# Designing a minibinder for a class I peptide chain release factor

The target is a class I peptide chain release factor from Planctomycetia.

Target sequence: MHPTELTDEKLLSECDVTRQRRSGPGGQHRNKVETAIRIEHRPTGVTGQASERRSQEENRKVALFRLRVELALKVRSSPEVTFEAPPSARWMNRVKGGKLAINPKHDDFPALLAEGLDRLHLAGWDHKAAAEQLQLSASQLIKFLKLEPVAFAMLNDYRDEHGLKPLS

Starting binder, the first template: MIKLGKYPIYFGTKEEKRAKKLYRKLLELVRKNPDAFDEDGDGSISLSDFDVDDPDDAEIVAFLIRFFKRNPAAAREALRR

Predicted starting complex, target first:
């Protein structure tokens, strides 16, 4: 099970949550960032943070979502997923006719991103093979990865390392 | 990728070779002082032991040190491999 699939309560139980003050060249607005939140996932060392909201509660929600996206990018959960295993119910509920519909701000997005990247990793970063296993067209998998530009860059970094042209 | 505890961690395609080298150096230091990351350890392993000038390398080392301080059992397990 990938950490992005945990409930908020279970994920937070594995995290350290810290309130942060921003320091910088002097200014009277320095104290207004006391609501900054940093969340560290202890088992992986991955972090997320937020400081742009006025309340600690809202920054905590934003920081937790960002942590889940970072977990999706940086952490793989193979080998429990085999190449032939069907996609999760979370994935299949959103696939119609080889297309995946998801808003990158939706709470399910980080877990879907982790699933897509896990399948790419298992497929040796062959995006056509990964797309087939995820029941998407190859172009739809690319479109999905572009919702998180860092994920799309990972695919193109692999392709560059292996002498393949980047996808656009 | 480097397995840290139970998870493979991605440091970046360009950073992978460098991260693996820094990780191996960390494990050499842990082998010389297996208790370095225990709760009551002497803190003998620090960024200064790596003699890194590149800020990106320093960030990788700082991350690895912090990870093992929070997960000391993972350091001992890594030595068994």
């Amino acid at each position: 099970m990938h950490p992005t699939e945990l409930t908020d309560e279970k994920l937070l139980s594995e995290c350290d949550v810290t309130r942060q003050r921003r320091s910088g060249p002097g200014g009277q607005h320095r104290n207004k960032v006391e609501t900054a939140i940093r969340i560290e996932h202890r088992p992986t060392g991955v972090t997320g943070q937020a400081s742009e909201r006025r309340s600690q509660e809202e920054n905590r929600k934003v920081a937790l979502f960002r942590l889940r996206v970072e977990l999706a990018l940086k952490v793989r959960s193979s080998p429990e997923v085999t190449f032939e295993a069907p996609p999760s119910a979370r994935w299949m509920n959103r696939v119609k006719g080889g297309k995946l519909a998801i808003n990158p701000k939706h709470d399910d997005f980080p877990a879907l991103l982790a699933e897509g990247l896990d399948r790419l990793h298992l497929a040796g970063w062959d995006h056509k093979a990964a797309a087939e296993q995820l029941q998407l067209s190859a172009s739809q998998l690319i479109k999905f990865l572009k919702l998180e530009p860092v994920a799309f860059a990972m695919l193109n970094d692999y392709r560059d390392e292996h002498g393949l042209k980047p996808l656009s | 990728m480097i397995k840290l505890g139970k998870y493979p961690i991605y440091f970046g395609t360009k950073e992978e070779k460098r991260a693996k080298k820094l990780y191996r150096k960390l494990l050499e230091l842990v082998r010389k002082n297996p208790d370095a990351f225990d709760e009551d350890g002497d803190g003998s392993i620090s960024l200064s032991d790596f003699d890194v000038d590149d800020p990106d390398d320093a960030e990788i080392v700082a991350f690895l040190i912090r990870f093992f301080k929070r997960n000391p059992a993972a350091a001992r397990e890594a030595l068994r491999r």

All structures and binding effects described here are computed predictions, not measurements.

## The binder's loops and strands

Trial 1. Binder loop residue N71 hydrogen-bonds to the backbone of target R42. Would you regret ordering N71→A?

Prediction: Probably; binding gets much worse. No reliable complex emerges, perhaps because alanine's side chain cannot supply that hydrogen bond.

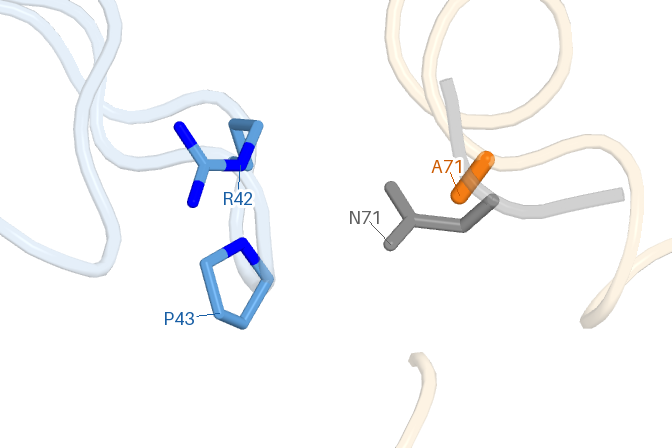
N71→A near target R42 and P43, with the old side chain gray, the new one orange and target residues blue. In every panel, a dashed line is a polar contact in that particular model; the text follows the consensus of the predictions, so the two can differ.

Trial 2. Binder loop residue Y10 makes a backbone hydrogen bond with target K74 and rests against K74 and M154. Does Y10→R favor or disfavor complex formation?

Prediction: It strongly disfavors it, leaving no dependable binding arrangement. A flexible positive side chain is probably a poor replacement for a ring beside lysine and methionine.

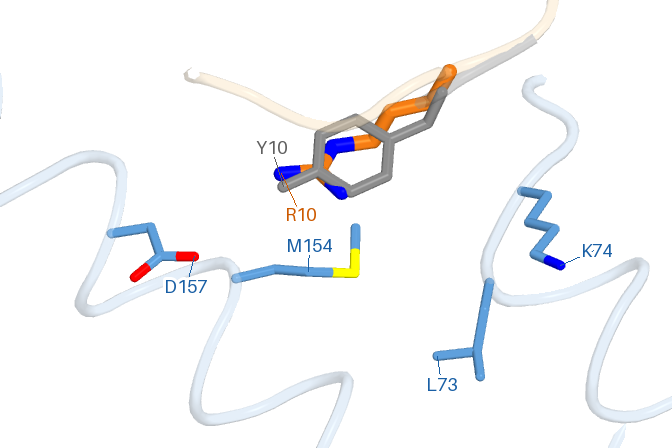
Y10→R with target L73, K74, M154 and D157.

Trial 3. L4, in the binder's first strand, only grazes target P43. For binding, is L4→Y an improvement or a regression?

Prediction: A large regression, with the binder's placement uncertain. So slight an original contact does not explain the loss.

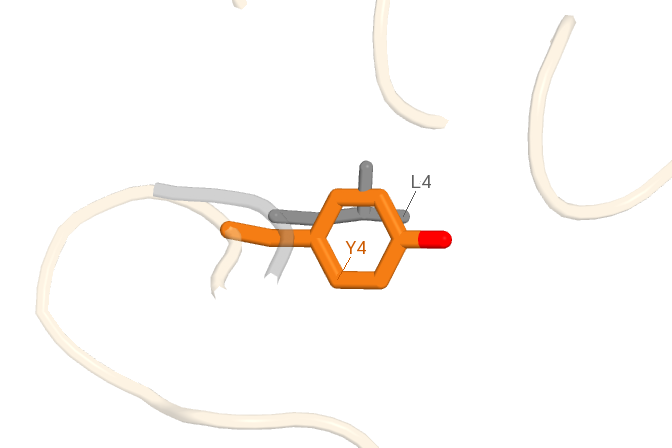
L4→Y, with no target residue near enough to draw.

## The surface around target T44 and G45

Trial 4. In the binder's second helix, F63 lies against target G45 and F67 against target T44. Does combining F63→E and F67→G improve on the template?

Prediction: No, it is a big step backward, without a convincing complex. Lost aromatic packing, added charge or a helix loosened by glycine could each be responsible.

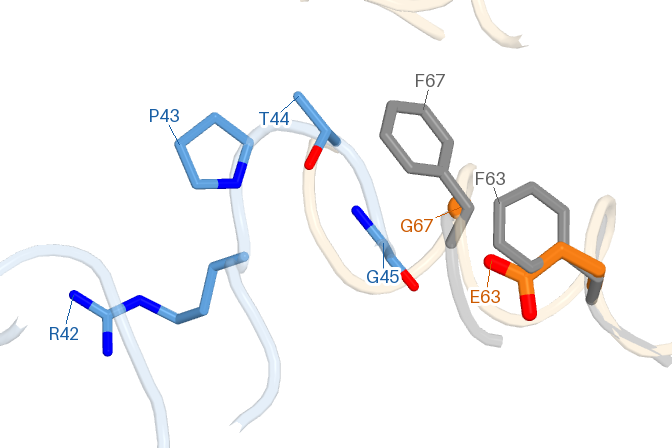
F63→E and F67→G laid onto the earlier pose, with target R42, P43, T44 and G45.

Trial 5. I9, in the binder's second strand, touches target T44. Is I9→P a substitution you would regret?

Prediction: Probably; binding falls sharply, and no clear docking remains. Proline lacks a backbone NH and restricts the chain, so it may distort the strand.

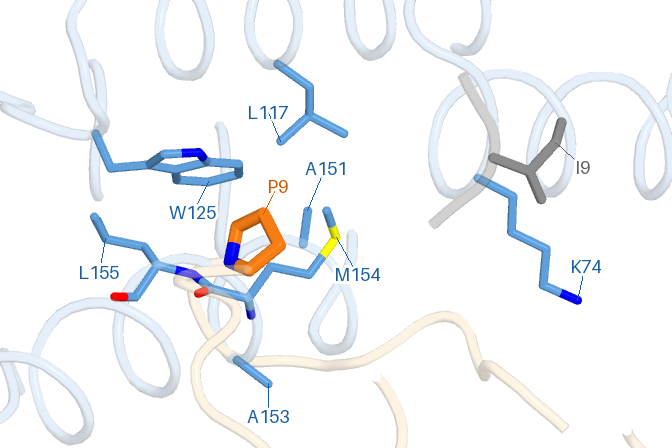
I9→P laid onto the earlier pose, with target residues including K74, W125 and M154.

## The binder's first helix and neighboring contacts

Trial 6. T13, in the binder's first helix, sits against target helix residues D157 and E161. Is complex formation favored or disfavored by T13→I?

Prediction: Favored, and this variant becomes the template. I13 keeps those neighbors and adds target Y158 and H162, while binder Y10 gains target H121 and binder K14 gains target D160. Replacing a hydroxyl with more hydrocarbon probably fills this patch better.

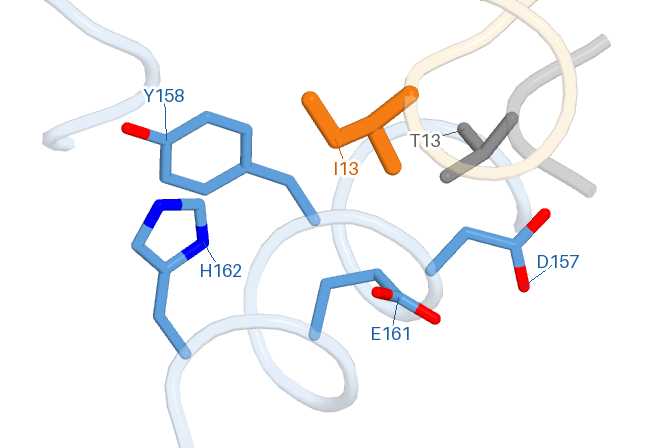
T13→I with target D157, Y158, E161 and H162.

Trial 7. Y7, in the binder's second strand, nestles among target P3, P43, T44 and V75. Is Y7→L a gain or a loss for binding?

Prediction: A large loss, with no trustworthy placement on the target. Leucine is hydrophobic too, but may lack the ring's reach and flat face.

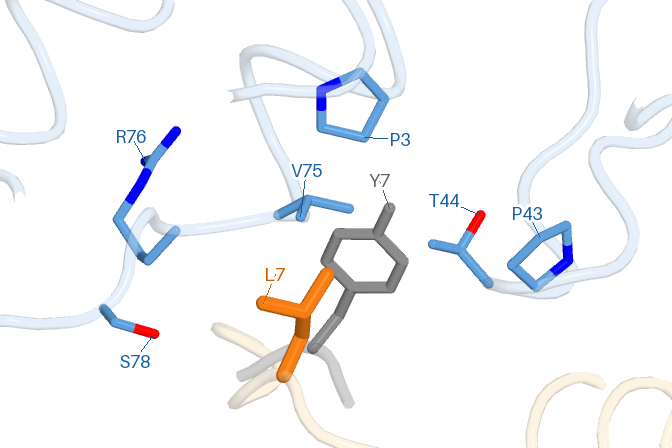
Y7→L laid onto the earlier pose, with target residues including P3, P43, T44 and V75.

Trial 8. Binder I13 touches target D157, Y158, E161 and H162, and binder N71 bonds to the target's R42 backbone. Do I13→H and N71→Q together improve binding?

Prediction: No, they set it far back. Q71 keeps the bond, while H13 meets target W125, D157 and Y158 and hydrogen-bonds to the M154 backbone. Binder I9 gains packing with target T44, but binder Y10 loses target H121. These contacts do not reveal which substitution is costly.

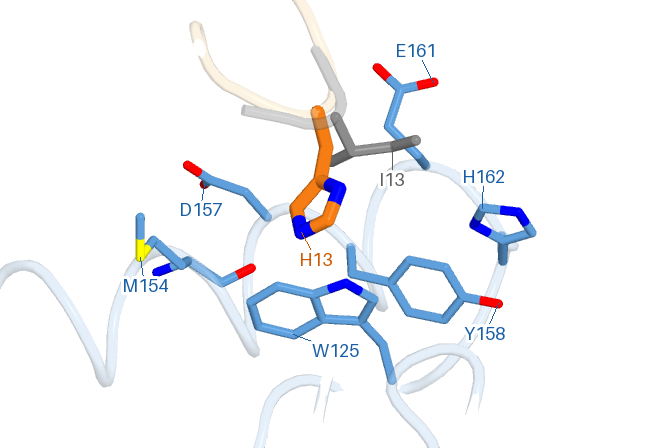
I13→H with target W125, M154, D157, Y158, E161 and H162.

Trial 9. R70, in the binder's second helix, forms salt bridges with target D16 and E40, while binder I13 lies by target D157 and E161. Would you regret ordering I13→D with R70→N?

Prediction: Probably; binding is far weaker, and the complex is poorly defined. Aspartate may be repelled by its acidic neighbors, although this trial cannot separate that from the loss of arginine.

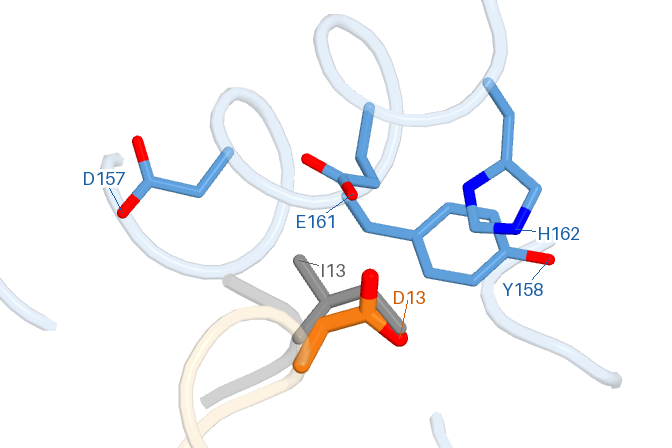
I13→D with target D157, Y158, E161 and H162.

Trial 10. The template retains I13, against target D157, Y158, E161 and H162. Does I13→M favor or disfavor the complex?

Prediction: It disfavors it. M13 reaches target W125 but gives up E161 and H162. Binder Y10 trades target H121 and W125 for K74, and binder K14 leaves target D157. Isoleucine's compact, branched shape may matter alongside its hydrophobicity.

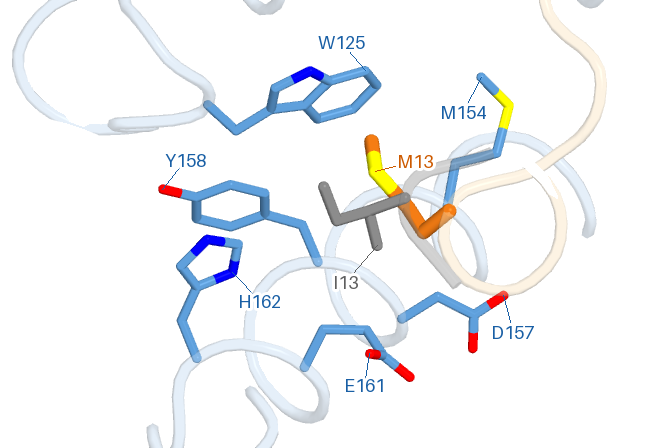
I13→M with target W125, M154, D157, Y158, E161 and H162.

Trial 11. At the same binder position, facing the target patch around Y158, is I13→Y an improvement or a regression?

Prediction: A large regression in binding. Y13 touches target Y158, E161 and H162 and hydrogen-bonds to H162, but loses D157. Binder Y10 and K14 part from target H121 and D160, respectively, suggesting that the bulky ring disturbs nearby packing.

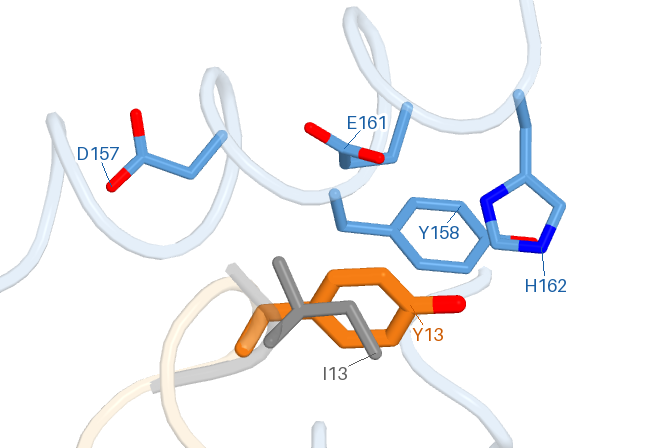
I13→Y with target D157, Y158, E161 and H162.

## The target's loops around R42 and K74

Trial 12. Binder Y7 covers target P3, P43, T44 and V75. Does Y7→D bind better than the template?

Prediction: No, far worse, and no credible bound structure appears. A short, charged side chain probably suits this largely nonpolar patch poorly and, like leucine, offers no ring.

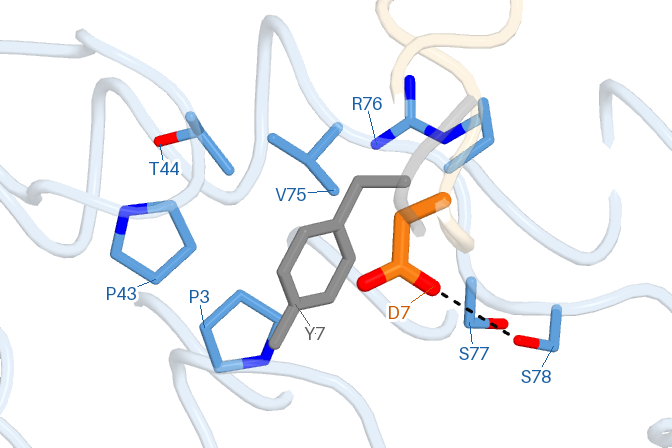
Y7→D with target residues including P3, P43, T44 and V75.

Trial 13. Binder Y10 now leans on target H121 and W125, with its backbone bonded to target K74. Would ordering Y10→F be cause for regret?

Prediction: No, binding improves, and this becomes the template. F10 keeps the backbone bond and contacts target W125 and M154. Binder I13 also gains those residues while losing target H162, and binder K14 loses target D160. Removing the hydroxyl plausibly lets F10 and I13 settle into a shared hydrophobic cluster.

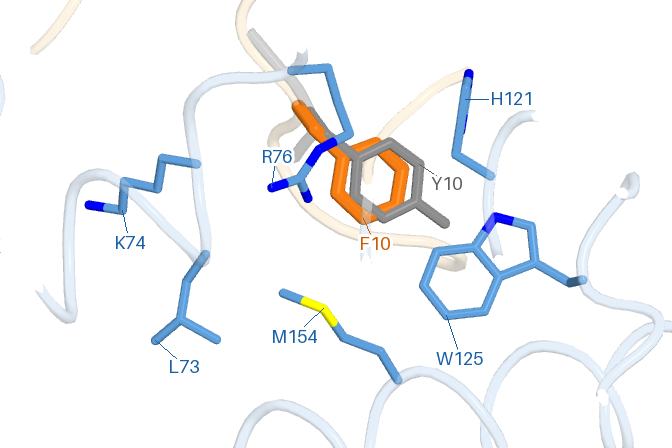
Y10→F with target residues including K74, H121, W125 and M154.

Trial 14. Binder N71 still hydrogen-bonds to the backbone of target R42. Is association favored or disfavored by N71→R?

Prediction: Disfavored. R71 preserves the bond and forms a salt bridge with target E40, but binder R66 loses its own bridge to E40. The arginines may simply compete for the same partner.

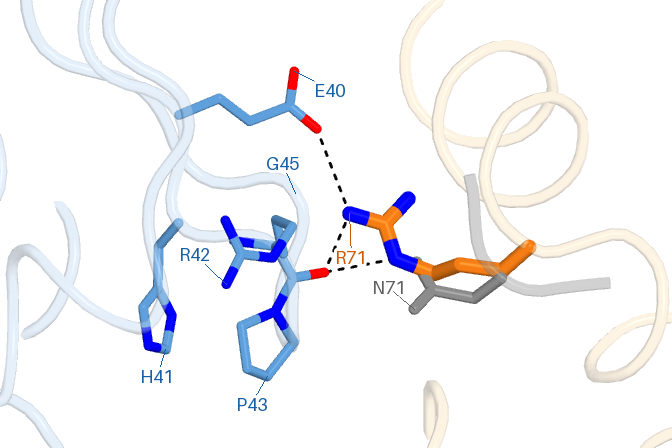
N71→R with target E40, H41, R42, P43 and G45.

Trial 15. Binder F10 and I13 share target W125 and M154, and I13 also touches target D157 and Y158. Is F10→Y with I13→D an advance or a setback?

Prediction: A severe setback for binding, with no reliable docking. This variant differs from the trial 6 template only by I13→D, which implicates aspartate, probably through lost packing and repulsion from the acidic target helix.

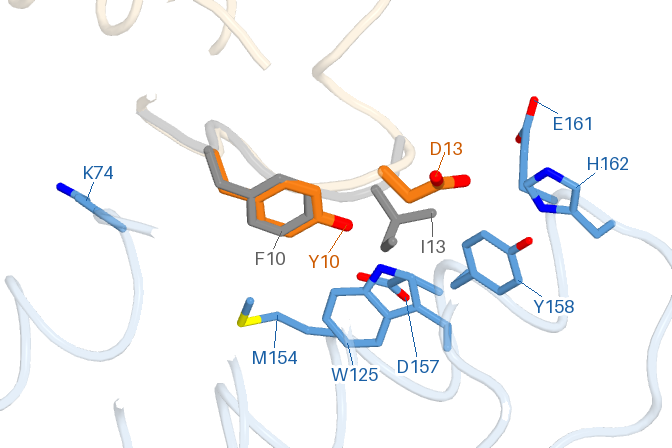
F10→Y and I13→D with target residues including K74, W125, M154, D157 and E161.

Trial 16. F63, in the binder's second helix, rests on target G45. Does F63→Y improve binding?

Prediction: No, it is about on par, so the template keeps F63. Y63 stays against target G45 and adds a hydrogen bond to the target's T44 backbone. That bond may only repay the cost of taking the hydroxyl out of water.

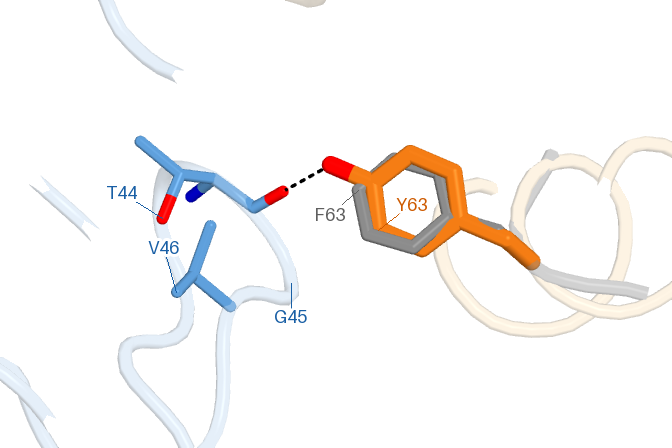
F63→Y with target T44, G45 and V46.

Trial 17. Binder strand residue I9 now only brushes target T44, K74 and V75. Would you regret choosing I9→E?

Prediction: Probably; binding drops steeply, and the binder finds no well-defined position. Those light contacts explain little, but together with proline's result, this suggests that isoleucine supports the strand's structure.

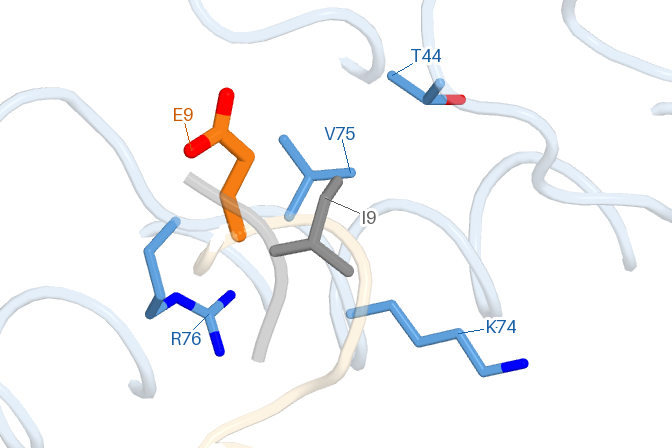
I9→E laid onto the earlier pose, with target T44, K74, V75 and R76.

Trial 18. Binder strand residue P8 lies against target R76, their backbones hydrogen-bonded, while binder R70 forms salt bridges with target D16 and E40. Do P8→N and R70→V together favor or disfavor complex formation?

Prediction: They favor it, and both are carried forward. N8 keeps the backbone bond without the packing, and V70 exchanges the salt bridges for contact with target R42. A less constrained strand or new nonpolar packing could help, but neither substitution can be credited alone.

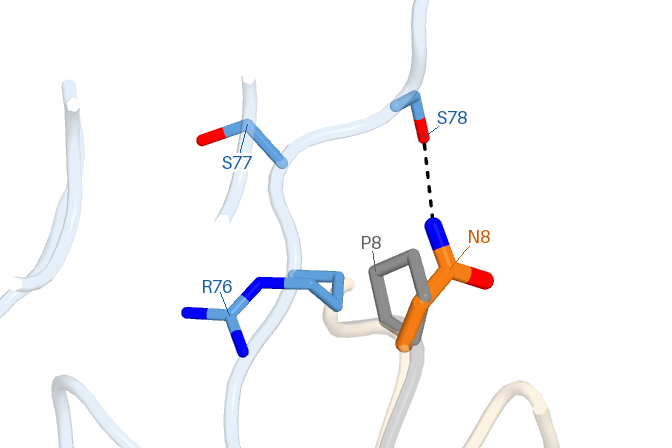
P8→N with target R76, S77 and S78.

## The whole interface

The best design carries P8→N, Y10→F, T13→I and R70→V. It is predicted to bind far better than the start, with a confidently modelled interface.

Final sequence: MIKLGKYNIFFGIKEEKRAKKLYRKLLELVRKNPDAFDEDGDGSISLSDFDVDDPDDAEIVAFLIRFFKVNPAAAREALRR

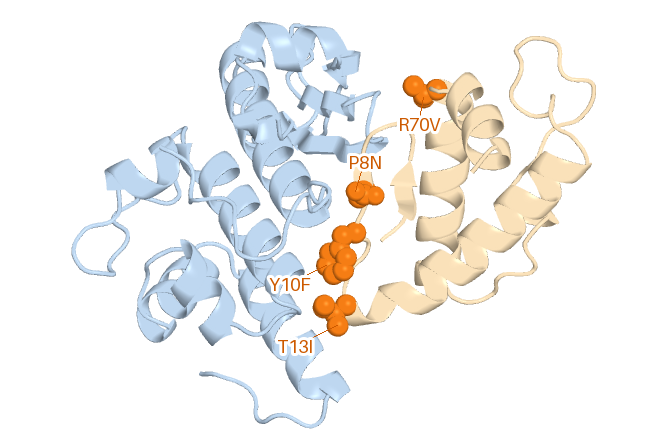
The final complex, with the target pale blue, the binder pale orange and side chains that differ from the start as orange spheres.

The predictions favor a binder whose backbone at positions 8 and 10 hydrogen-bonds to target R76 and K74. Around those bonds, they favor tyrosine at 7 over target P3, P43, T44 and V75, isoleucine at 9, and phenylalanine at 10 against target W125 and M154. Binder position 13 does best with compact, hydrophobic isoleucine, beside a K14 that forms salt bridges with target D157 and D160.

Along the binder's second helix and the following loop, the favored design keeps aromatic rings at 63 and 67 over target G45 and T44, with either phenylalanine or tyrosine serving at 63. Binder R66 pairs with target E40, and asparagine at 71 bonds to the target's R42 backbone. The salt bridges at binder position 70 appear dispensable, at least when V70 accompanies N8.

The predictions argue against acidic residues at binder positions 7, 9 and 13, leucine at 7, proline at 9, arginine at 10, longer or bulkier side chains at 13, tyrosine at 4, and alanine or arginine at 71. On this target, well-fitted nonpolar packing appears to count for more than an extra hydrogen bond.